The target is an ABC transporter from Bacillales.

Target sequence: MIITDKKLIEIYDNWQEKLDADEWYFSNAFESISKDMSSESAFNYIPEVIYILLNLYEDYLIWETLYFLIDLYRIAETTEIHPTLDKNWSALREHIQKYEDSYSTPYQELKRFLRIKK

Starting minibinder sequence: SEKEKRRRVIREFQRAVKARPDISDEEILELAVETVESIGGSPSDDPEFYAQLLAFGRRIREEERRRR

Predicted structure:
């Protein structure tokens, strides 16, 4: 599995230091990726975010990234489950359920938005 | 921690503004007050954070209106 968008990868480089210096860091960083996206581009970007989520091991990072995924779906204006998300749903659930804040809030919001029952 | 609480309410504020593309300036002000109060503060106790939320909210609204 290869994550190809350098802009997304760079968000997480030295994130603790960046966030300590600027509490708006993640909000601005994710916005810079999504601000000019069409609905089609946002939907096609979803796999990048799924692959990142499977490789994050900090509750706060997963929490922020799940909200970015929800934002992409708002831009995409659809509730269609992307094939990559569908294929990886079980692995994603198993991974995220270990992270209390992410699992209890943005994960549940994503499930409700997409009408995922499992 | 106090920093973690601020980070989370910033994201919640952003999400609330994005969900209401017709949000007025007065409603952004009210939401910003609610946001500061949700972590135990007030606009007078932390005027810089309050001002930053207002500026942020107006920027988000502008960008959402351009998208639509």
């Amino acid at each position: 599995m290869i994550i190809t968008d350098k802009k997304l990868i760079e968000i997480y480089d030295n994130w603790q230091e960046k966030l300590d210096a600027d509490e708006w860091y993640f909000s601005n960083a994710f916005e810079s990726i999504s601000k000019d996206m069409s609905s089609e581009s946002a939907f096609n970007y979803i796999p990048e975010v799924i692959y990142i989520l499977l490789n994050l091991y900090e509750d706060y990072l997963i929490w922020e990234t799940l909200y970015f995924l929800i934002d992409l779906y708002r831009i995409a204006e659809t509730t269609e489950i992307h094939p990559t998300l569908d294929k990886n749903w079980s692995a994603l659930r198993e991974h995220i359920q270990k992270y209390e804040d992410s699992y209890s809030t943005p994960y549940q919001e994503l499930k409700r938005f997409l009408r995922i029952k499992k | 921690s106090e920093k973690e609480k601020r980070r989370r309410v910033i994201r919640e504020f952003q999400r609330a503004v994005k969900a209401r593309p017709d949000i007025s300036d007065e409603e952004i002000l009210e939401l910003a007050v609610e946001t500061v109060e949700s972590i135990g503060g007030s606009p007078s106790d932390d005027p810089e954070f309050y001002a930053q939320l207002l500026a942020f909210g107006r920027r988000i609204r502008e960008e959402e209106r351009r998208r639509r």

None of these binders has been made or assayed; all structures and binding effects are predictions.

In this model, p.Gln52Arg/p.Glu63Arg appears to leave the binder better at binding the target. The starting design has no reliable placement. Now, on helix 3, Arg52 lies against target Trp24 and forms a salt bridge with target Asp22, while Arg63 pairs with target Glu31. Positive charge plausibly suits this acidic surface, though neither edit is isolated. This design becomes the parent.

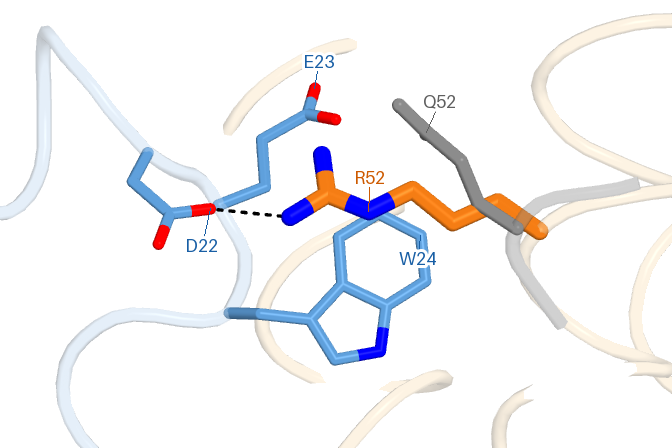
p.Gln52Arg beside target Asp22, Glu23 and Trp24, with the old side chain gray, the new one orange and target residues blue. These views use one predicted model apiece and draw its polar contacts as dashes; the text follows the consensus of the predictions, so the two can differ.

The p.Leu53Met/p.Phe56Leu edits are predicted to compromise affinity severely. In the parent's helix 3, Leu53 grazes target Trp24, and Phe56 rests on target Trp24 and Ser27. The variant has no dependable binding mode. Losing an aromatic partner for the tryptophan may contribute, but either edit could be responsible. Both are dropped.

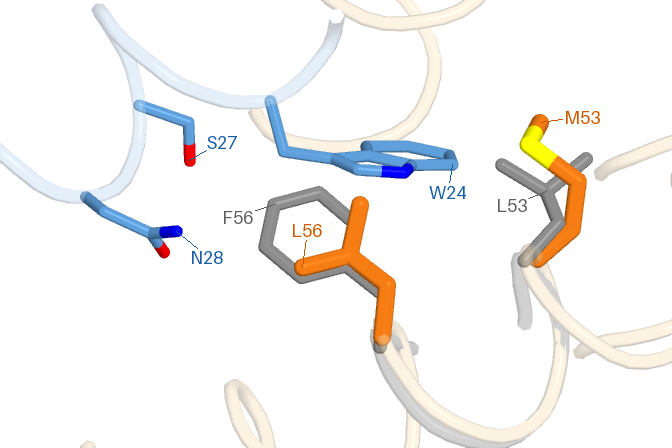
p.Leu53Met/p.Phe56Leu near target Trp24, Ser27 and Asn28.

When p.Arg11Glu is applied, contact with the target should weaken sharply. Arg11, on helix 1, lies along target Trp63 and Tyr67 and forms salt bridges with target Glu64 and Asp71. Glutamate probably turns that attraction into repulsion, and the binder can no longer be placed reliably. Arg11 stays.

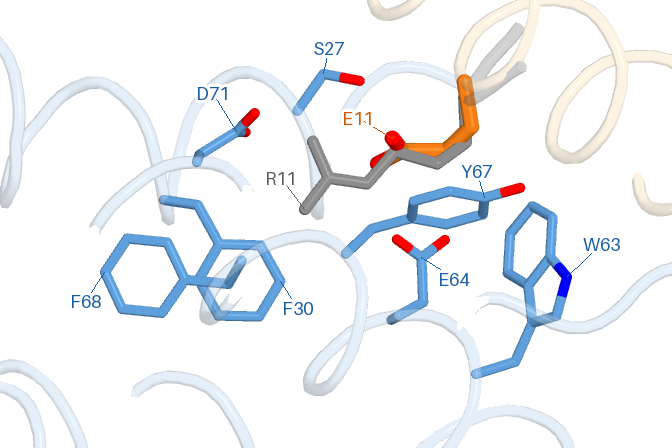
p.Arg11Glu among target Trp63, Glu64, Tyr67 and Asp71.

When p.Lys3Arg/p.Arg52Ile is introduced, the predicted complex is weaker. Lys3 only skims target Asp20 and Glu23 from helix 1, and arginine keeps its charge. Isoleucine is the bigger chemical change, unable to reproduce Arg52's pairing with target Asp22. The variant's placement is uncertain, leaving the cause open, and the parent stands.

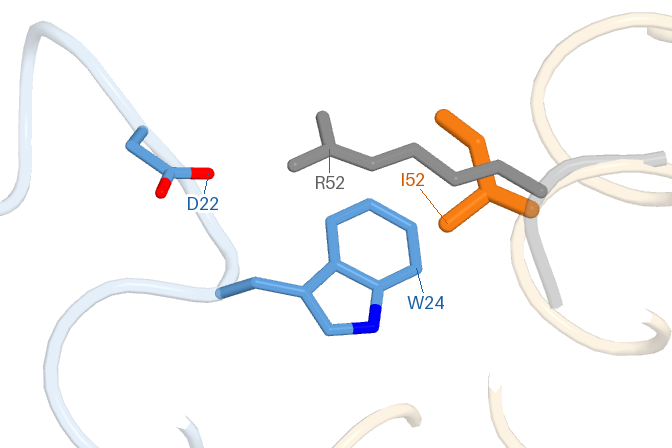
p.Arg52Ile, overlaid on the parent's pose, with target Asp22 and Trp24.

In this model, p.Arg6Glu/p.Glu12Lys appears to leave the binder far worse at binding. Both edits reverse charges on helix 1, where Arg6 leans on target Glu23 and Glu12 brushes target Trp63 and Tyr67. No clear complex emerges. Repulsion between Glu6 and target Glu23 is one possible cause. Neither edit is kept.

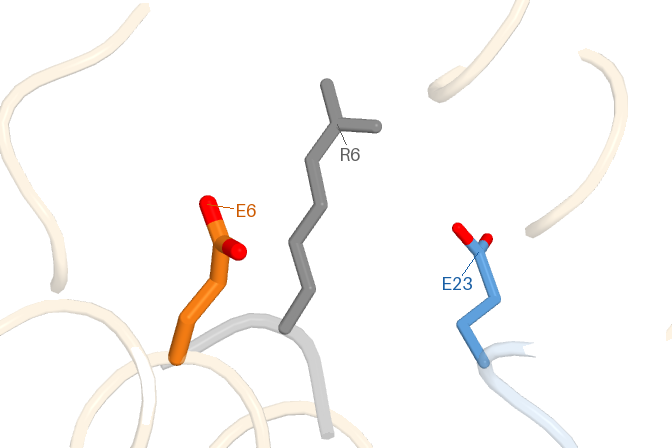
p.Arg6Glu next to target Glu23.

The p.Glu12Met/p.Phe56Leu edits are expected to compromise affinity. Methionine replaces an acid at the edge of target Trp63 and Tyr67, while leucine removes the ring that meets target Trp24. The binding mode becomes uncertain. A second setback involving Leu56 suggests the ring matters, without isolating it. The parent is retained.

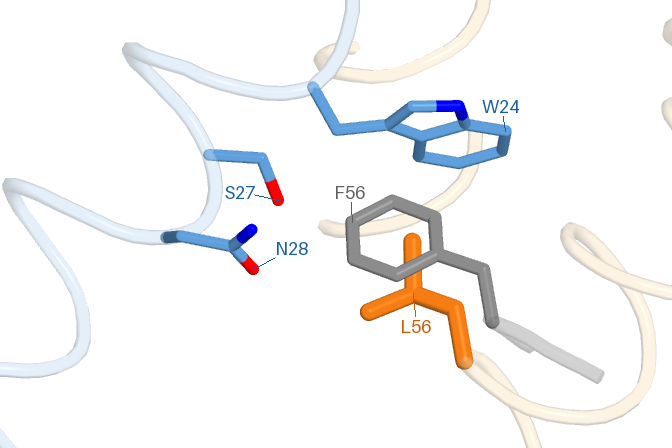
p.Phe56Leu with target Trp24, Ser27 and Asn28.

When p.Arg6Leu/p.Ala19Leu is applied, the modelled interaction should weaken. Position 6 gives up a positive charge beside target Glu23, and position 19, in faint contact with target Arg74, gains bulk. Leucine may be a poor match for these charged neighbours of helix 1, but there is no trustworthy complex to inspect. Both edits are discarded.

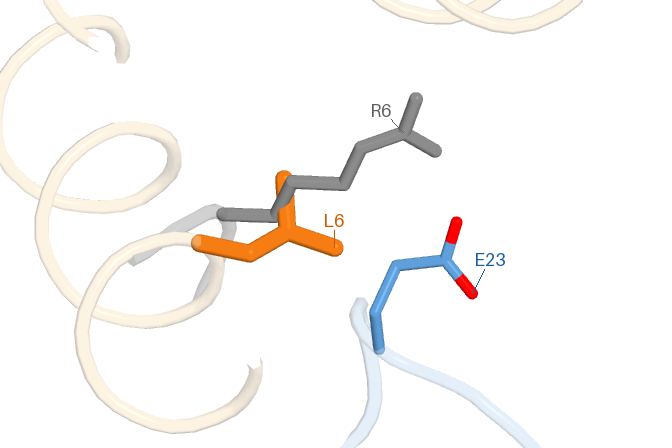
p.Arg6Leu beside target Glu23.

When p.Ala19Asp/p.Arg52Ala is introduced, the computed complex is weaker. Asp19 gains a salt bridge to target Arg74, while Ala52 still touches target Trp24 but cannot pair with target Asp22. Elsewhere, binder Arg11 loses its hydrogen bond to the target Glu64 backbone, and binder Lys18 stops resting on target Asp71. The new ion pair apparently does not repay these losses, and the parent stays.

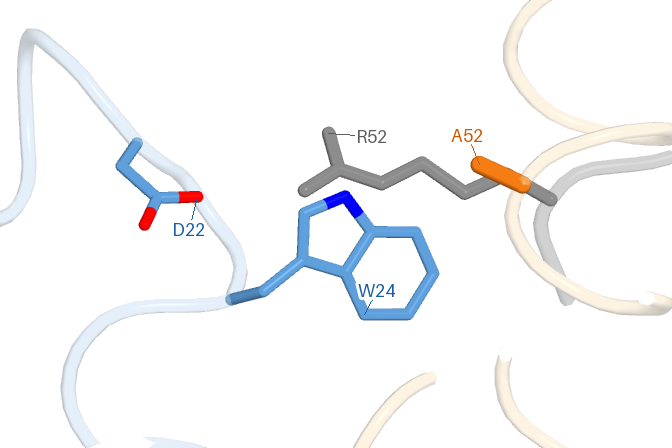
p.Arg52Ala near target Asp22 and Trp24.

In this model, p.Arg7Lys/p.Arg63Tyr appears to make binding much worse. Arg7, on helix 1, covers target Leu19 and Tyr60 and pairs with target Asp20. Lysine keeps the charge with less reach, and tyrosine cannot replace Arg63's salt bridge to target Glu31. The variant has no settled position, so the effects cannot be separated. Neither edit is carried forward.

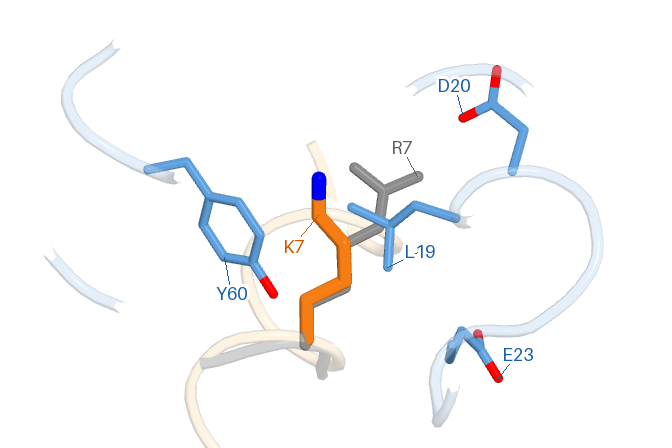
p.Arg7Lys among target Leu19, Asp20, Glu23 and Tyr60.

The p.Phe49Tyr edit compromises predicted affinity. Phe49, on helix 3, sits against target Trp24, and adding just a hydroxyl leaves the binder's placement in doubt. The site may lack room or a hydrogen-bond partner for that polar group. Phe49 is retained.

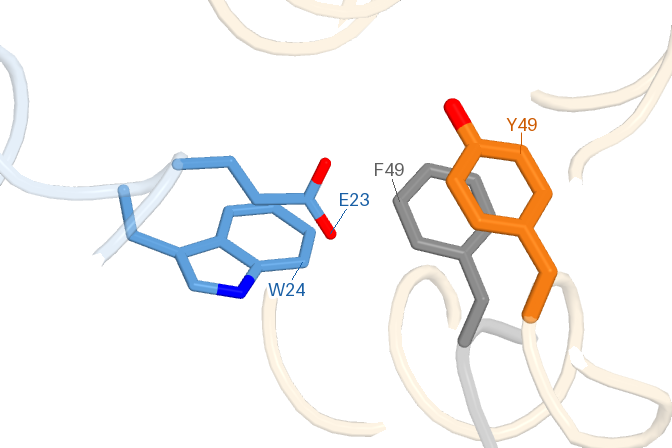
p.Phe49Tyr with target Glu23 and Trp24.

When p.Arg15His is applied, contact with the target is predicted to strengthen greatly. Arg15, on helix 1, forms a salt bridge with target Glu109 but lies close to the positive target Arg74. His15 keeps the contact with target Tyr67 and hydrogen-bonds to that same glutamate. Being mostly neutral, it probably relieves repulsion while retaining a polar link. Although binder Arg11 loses its backbone hydrogen bond to the target, this design becomes the parent.

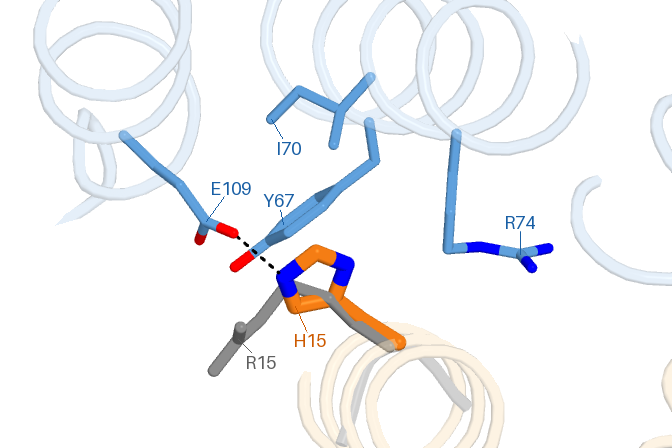
p.Arg15His among target Tyr67, Ile70, Arg74 and Glu109.

When p.Leu53Met is introduced alone, the modelled complex is much weaker. Both side chains meet target Trp24, but with methionine the binder shifts. It loses the contacts of Arg7 with target Glu23, Arg52 with target Asp22, and Arg67 with the target Met37 backbone. Branched leucine may seat helix 3 better than the longer, more flexible methionine. Leu53 stays.

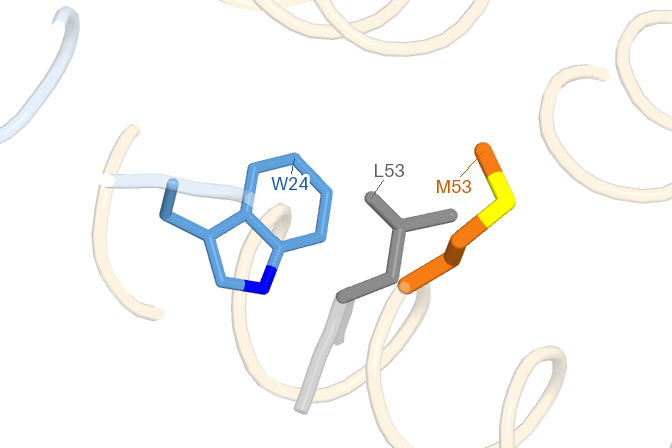
p.Leu53Met beside target Trp24.

In this model, p.Arg7His appears to leave the binder far poorer at binding. Histidine still touches target Leu19, Glu23 and Tyr60 but loses the salt bridge to target Asp20. A small polar ring may offer too little hydrophobic contact to compensate. A new pairing of binder Arg68 with target Glu77 does not rescue the design, which is dropped.

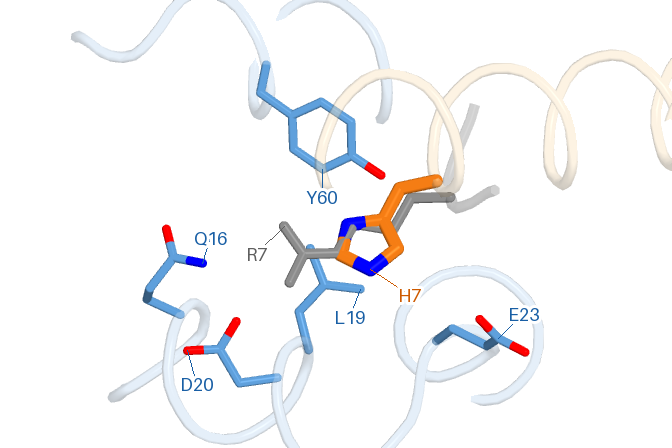
p.Arg7His with target Leu19, Asp20, Glu23 and Tyr60.

The p.Ile10His edit is predicted to reduce affinity heavily. Ile10, on helix 1, fits against target Glu23 and Trp24. Histidine keeps the tryptophan contact and hydrogen-bonds to the glutamate's backbone, but other contacts rearrange: binder Arg11 trades target Tyr67 for target Ser27, and binder Arg67 releases target Met37. An aliphatic side chain seems to fit better, and Ile10 remains.

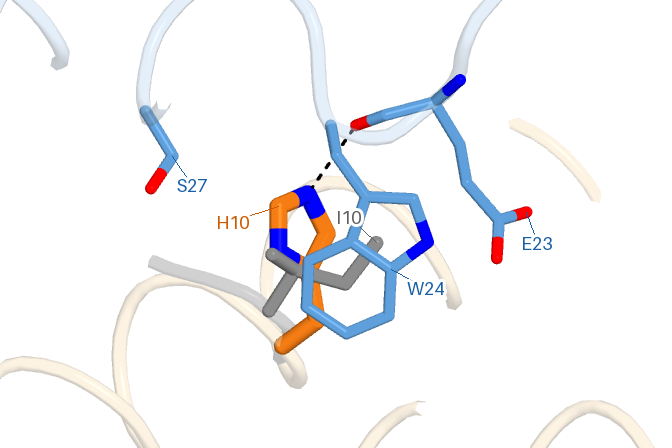
p.Ile10His near target Glu23, Trp24 and Ser27.

When p.Arg7Phe is applied, modelled binding should persist about unchanged. Phenylalanine keeps the contacts with target Leu19, Glu23 and Tyr60 without the bridge to target Asp20. Binder Arg11 regains its hydrogen bond to target Glu64, while binder Arg52 loses its salt bridge. A larger, more hydrophobic ring than histidine's can apparently stand in for the charge. With no clear gain, the parent keeps Arg7.

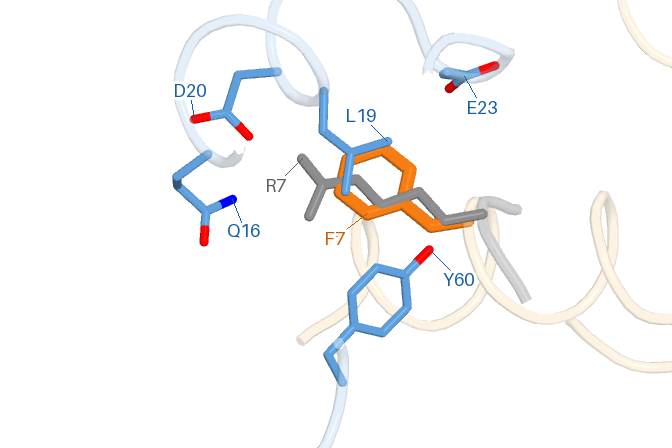
p.Arg7Phe among target Leu19, Asp20, Glu23 and Tyr60.

When p.Glu2Ala/p.Arg8Lys is introduced, the predicted complex is weaker. Position 2 makes no lasting contact either way. Further along helix 1, Arg8 spans target Tyr60 and Trp63, whereas lysine reaches only the tryptophan. Arginine's flat guanidinium group may cover these rings better, though that edit is not tried alone. The parent stands.

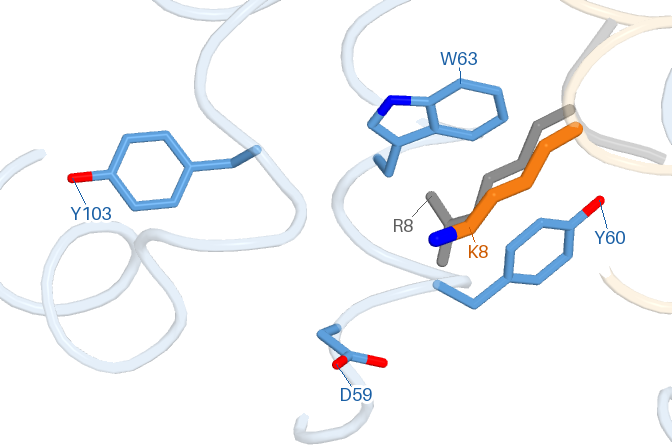
p.Arg8Lys with target Asp59, Tyr60, Trp63 and Tyr103.

In this model, p.Gln14Glu appears to improve binding. This helix 1 position keeps its hydrogen bond to target Ser27, loses one to target Glu31 and now carries a negative charge near target Asp71. Those changes do not explain the gain. New contacts from binder His15 to target Arg74 and binder Arg11 to target Ser27 may help, although binder Arg7 and Arg11 also lose some packing. The design is the new parent.

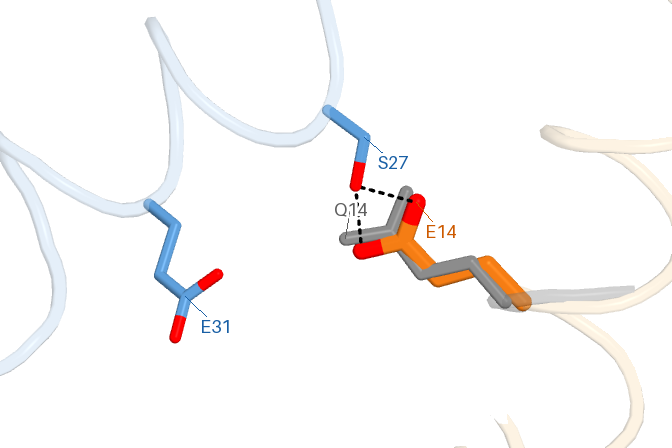
p.Gln14Glu beside target Ser27 and Glu31.

The p.Glu12Ile/p.Ile60Val edits boost predicted affinity. Glu12 rests only on target Trp63, while Ile12 also reaches target Tyr67, plausibly giving both rings a better hydrophobic partner. Position 60, on helix 3, has no persistent target contact, but an indirect contribution is possible. Binder Arg52 and Arg63 lose their salt bridges, which therefore seem dispensable here. Both edits join the parent.

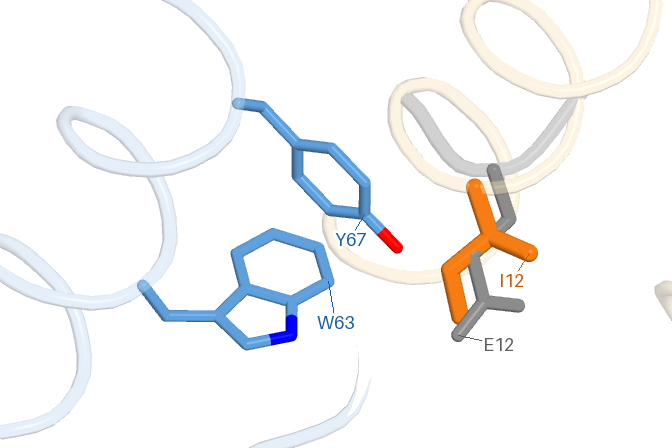
p.Glu12Ile with target Trp63 and Tyr67.

When p.Asp22Asn is applied, contact with the target should remain about the same. The binder's Asp22 lies in a loop, and neither side chain steadily engages the target, so the charge probably matters little. The edit is not kept.

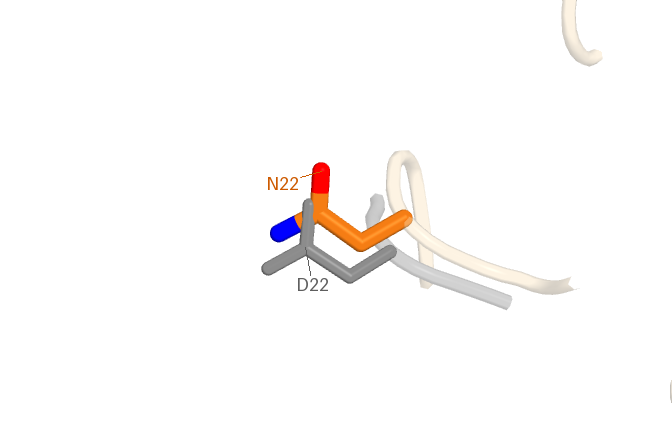
p.Asp22Asn, with no target residue near enough to draw.

The best design carries p.Glu12Ile/p.Gln14Glu/p.Arg15His/p.Gln52Arg/p.Ile60Val/p.Glu63Arg. It is predicted to bind far better than the start, with a confidently modelled interface.

Final sequence: SEKEKRRRVIRIFEHAVKARPDISDEEILELAVETVESIGGSPSDDPEFYARLLAFGRRVRERERRRR

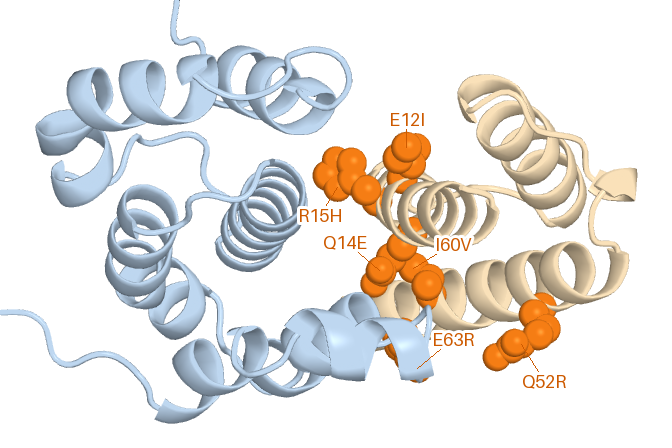
The final complex, with the target pale blue, the binder pale orange and side chains that differ from the start as orange spheres.

The predictions favor a helix 1 that serves both the target's acids and its aromatic rings. Binder Arg6, Arg7, Arg11 and Lys18 pair with target Glu23, Asp20, Glu64 and Asp71 respectively, though phenylalanine also serves at position 7. Binder Arg8, Arg11 and hydrophobic Ile12 together cover target Tyr60, Trp63 and Tyr67. Histidine is preferred at 15, near target Glu109 and Arg74, and glutamate at 14, bonding to target Ser27. Around target Trp24, the favored binder set is aliphatic Ile10 and Leu53, aromatic Phe49 and Phe56, and the long side chain of Arg52. The predictions argue against an acid at 11, arginine at 15, histidine at 7 or 10, and even the conservative-looking tyrosine at 49 or methionine at 53.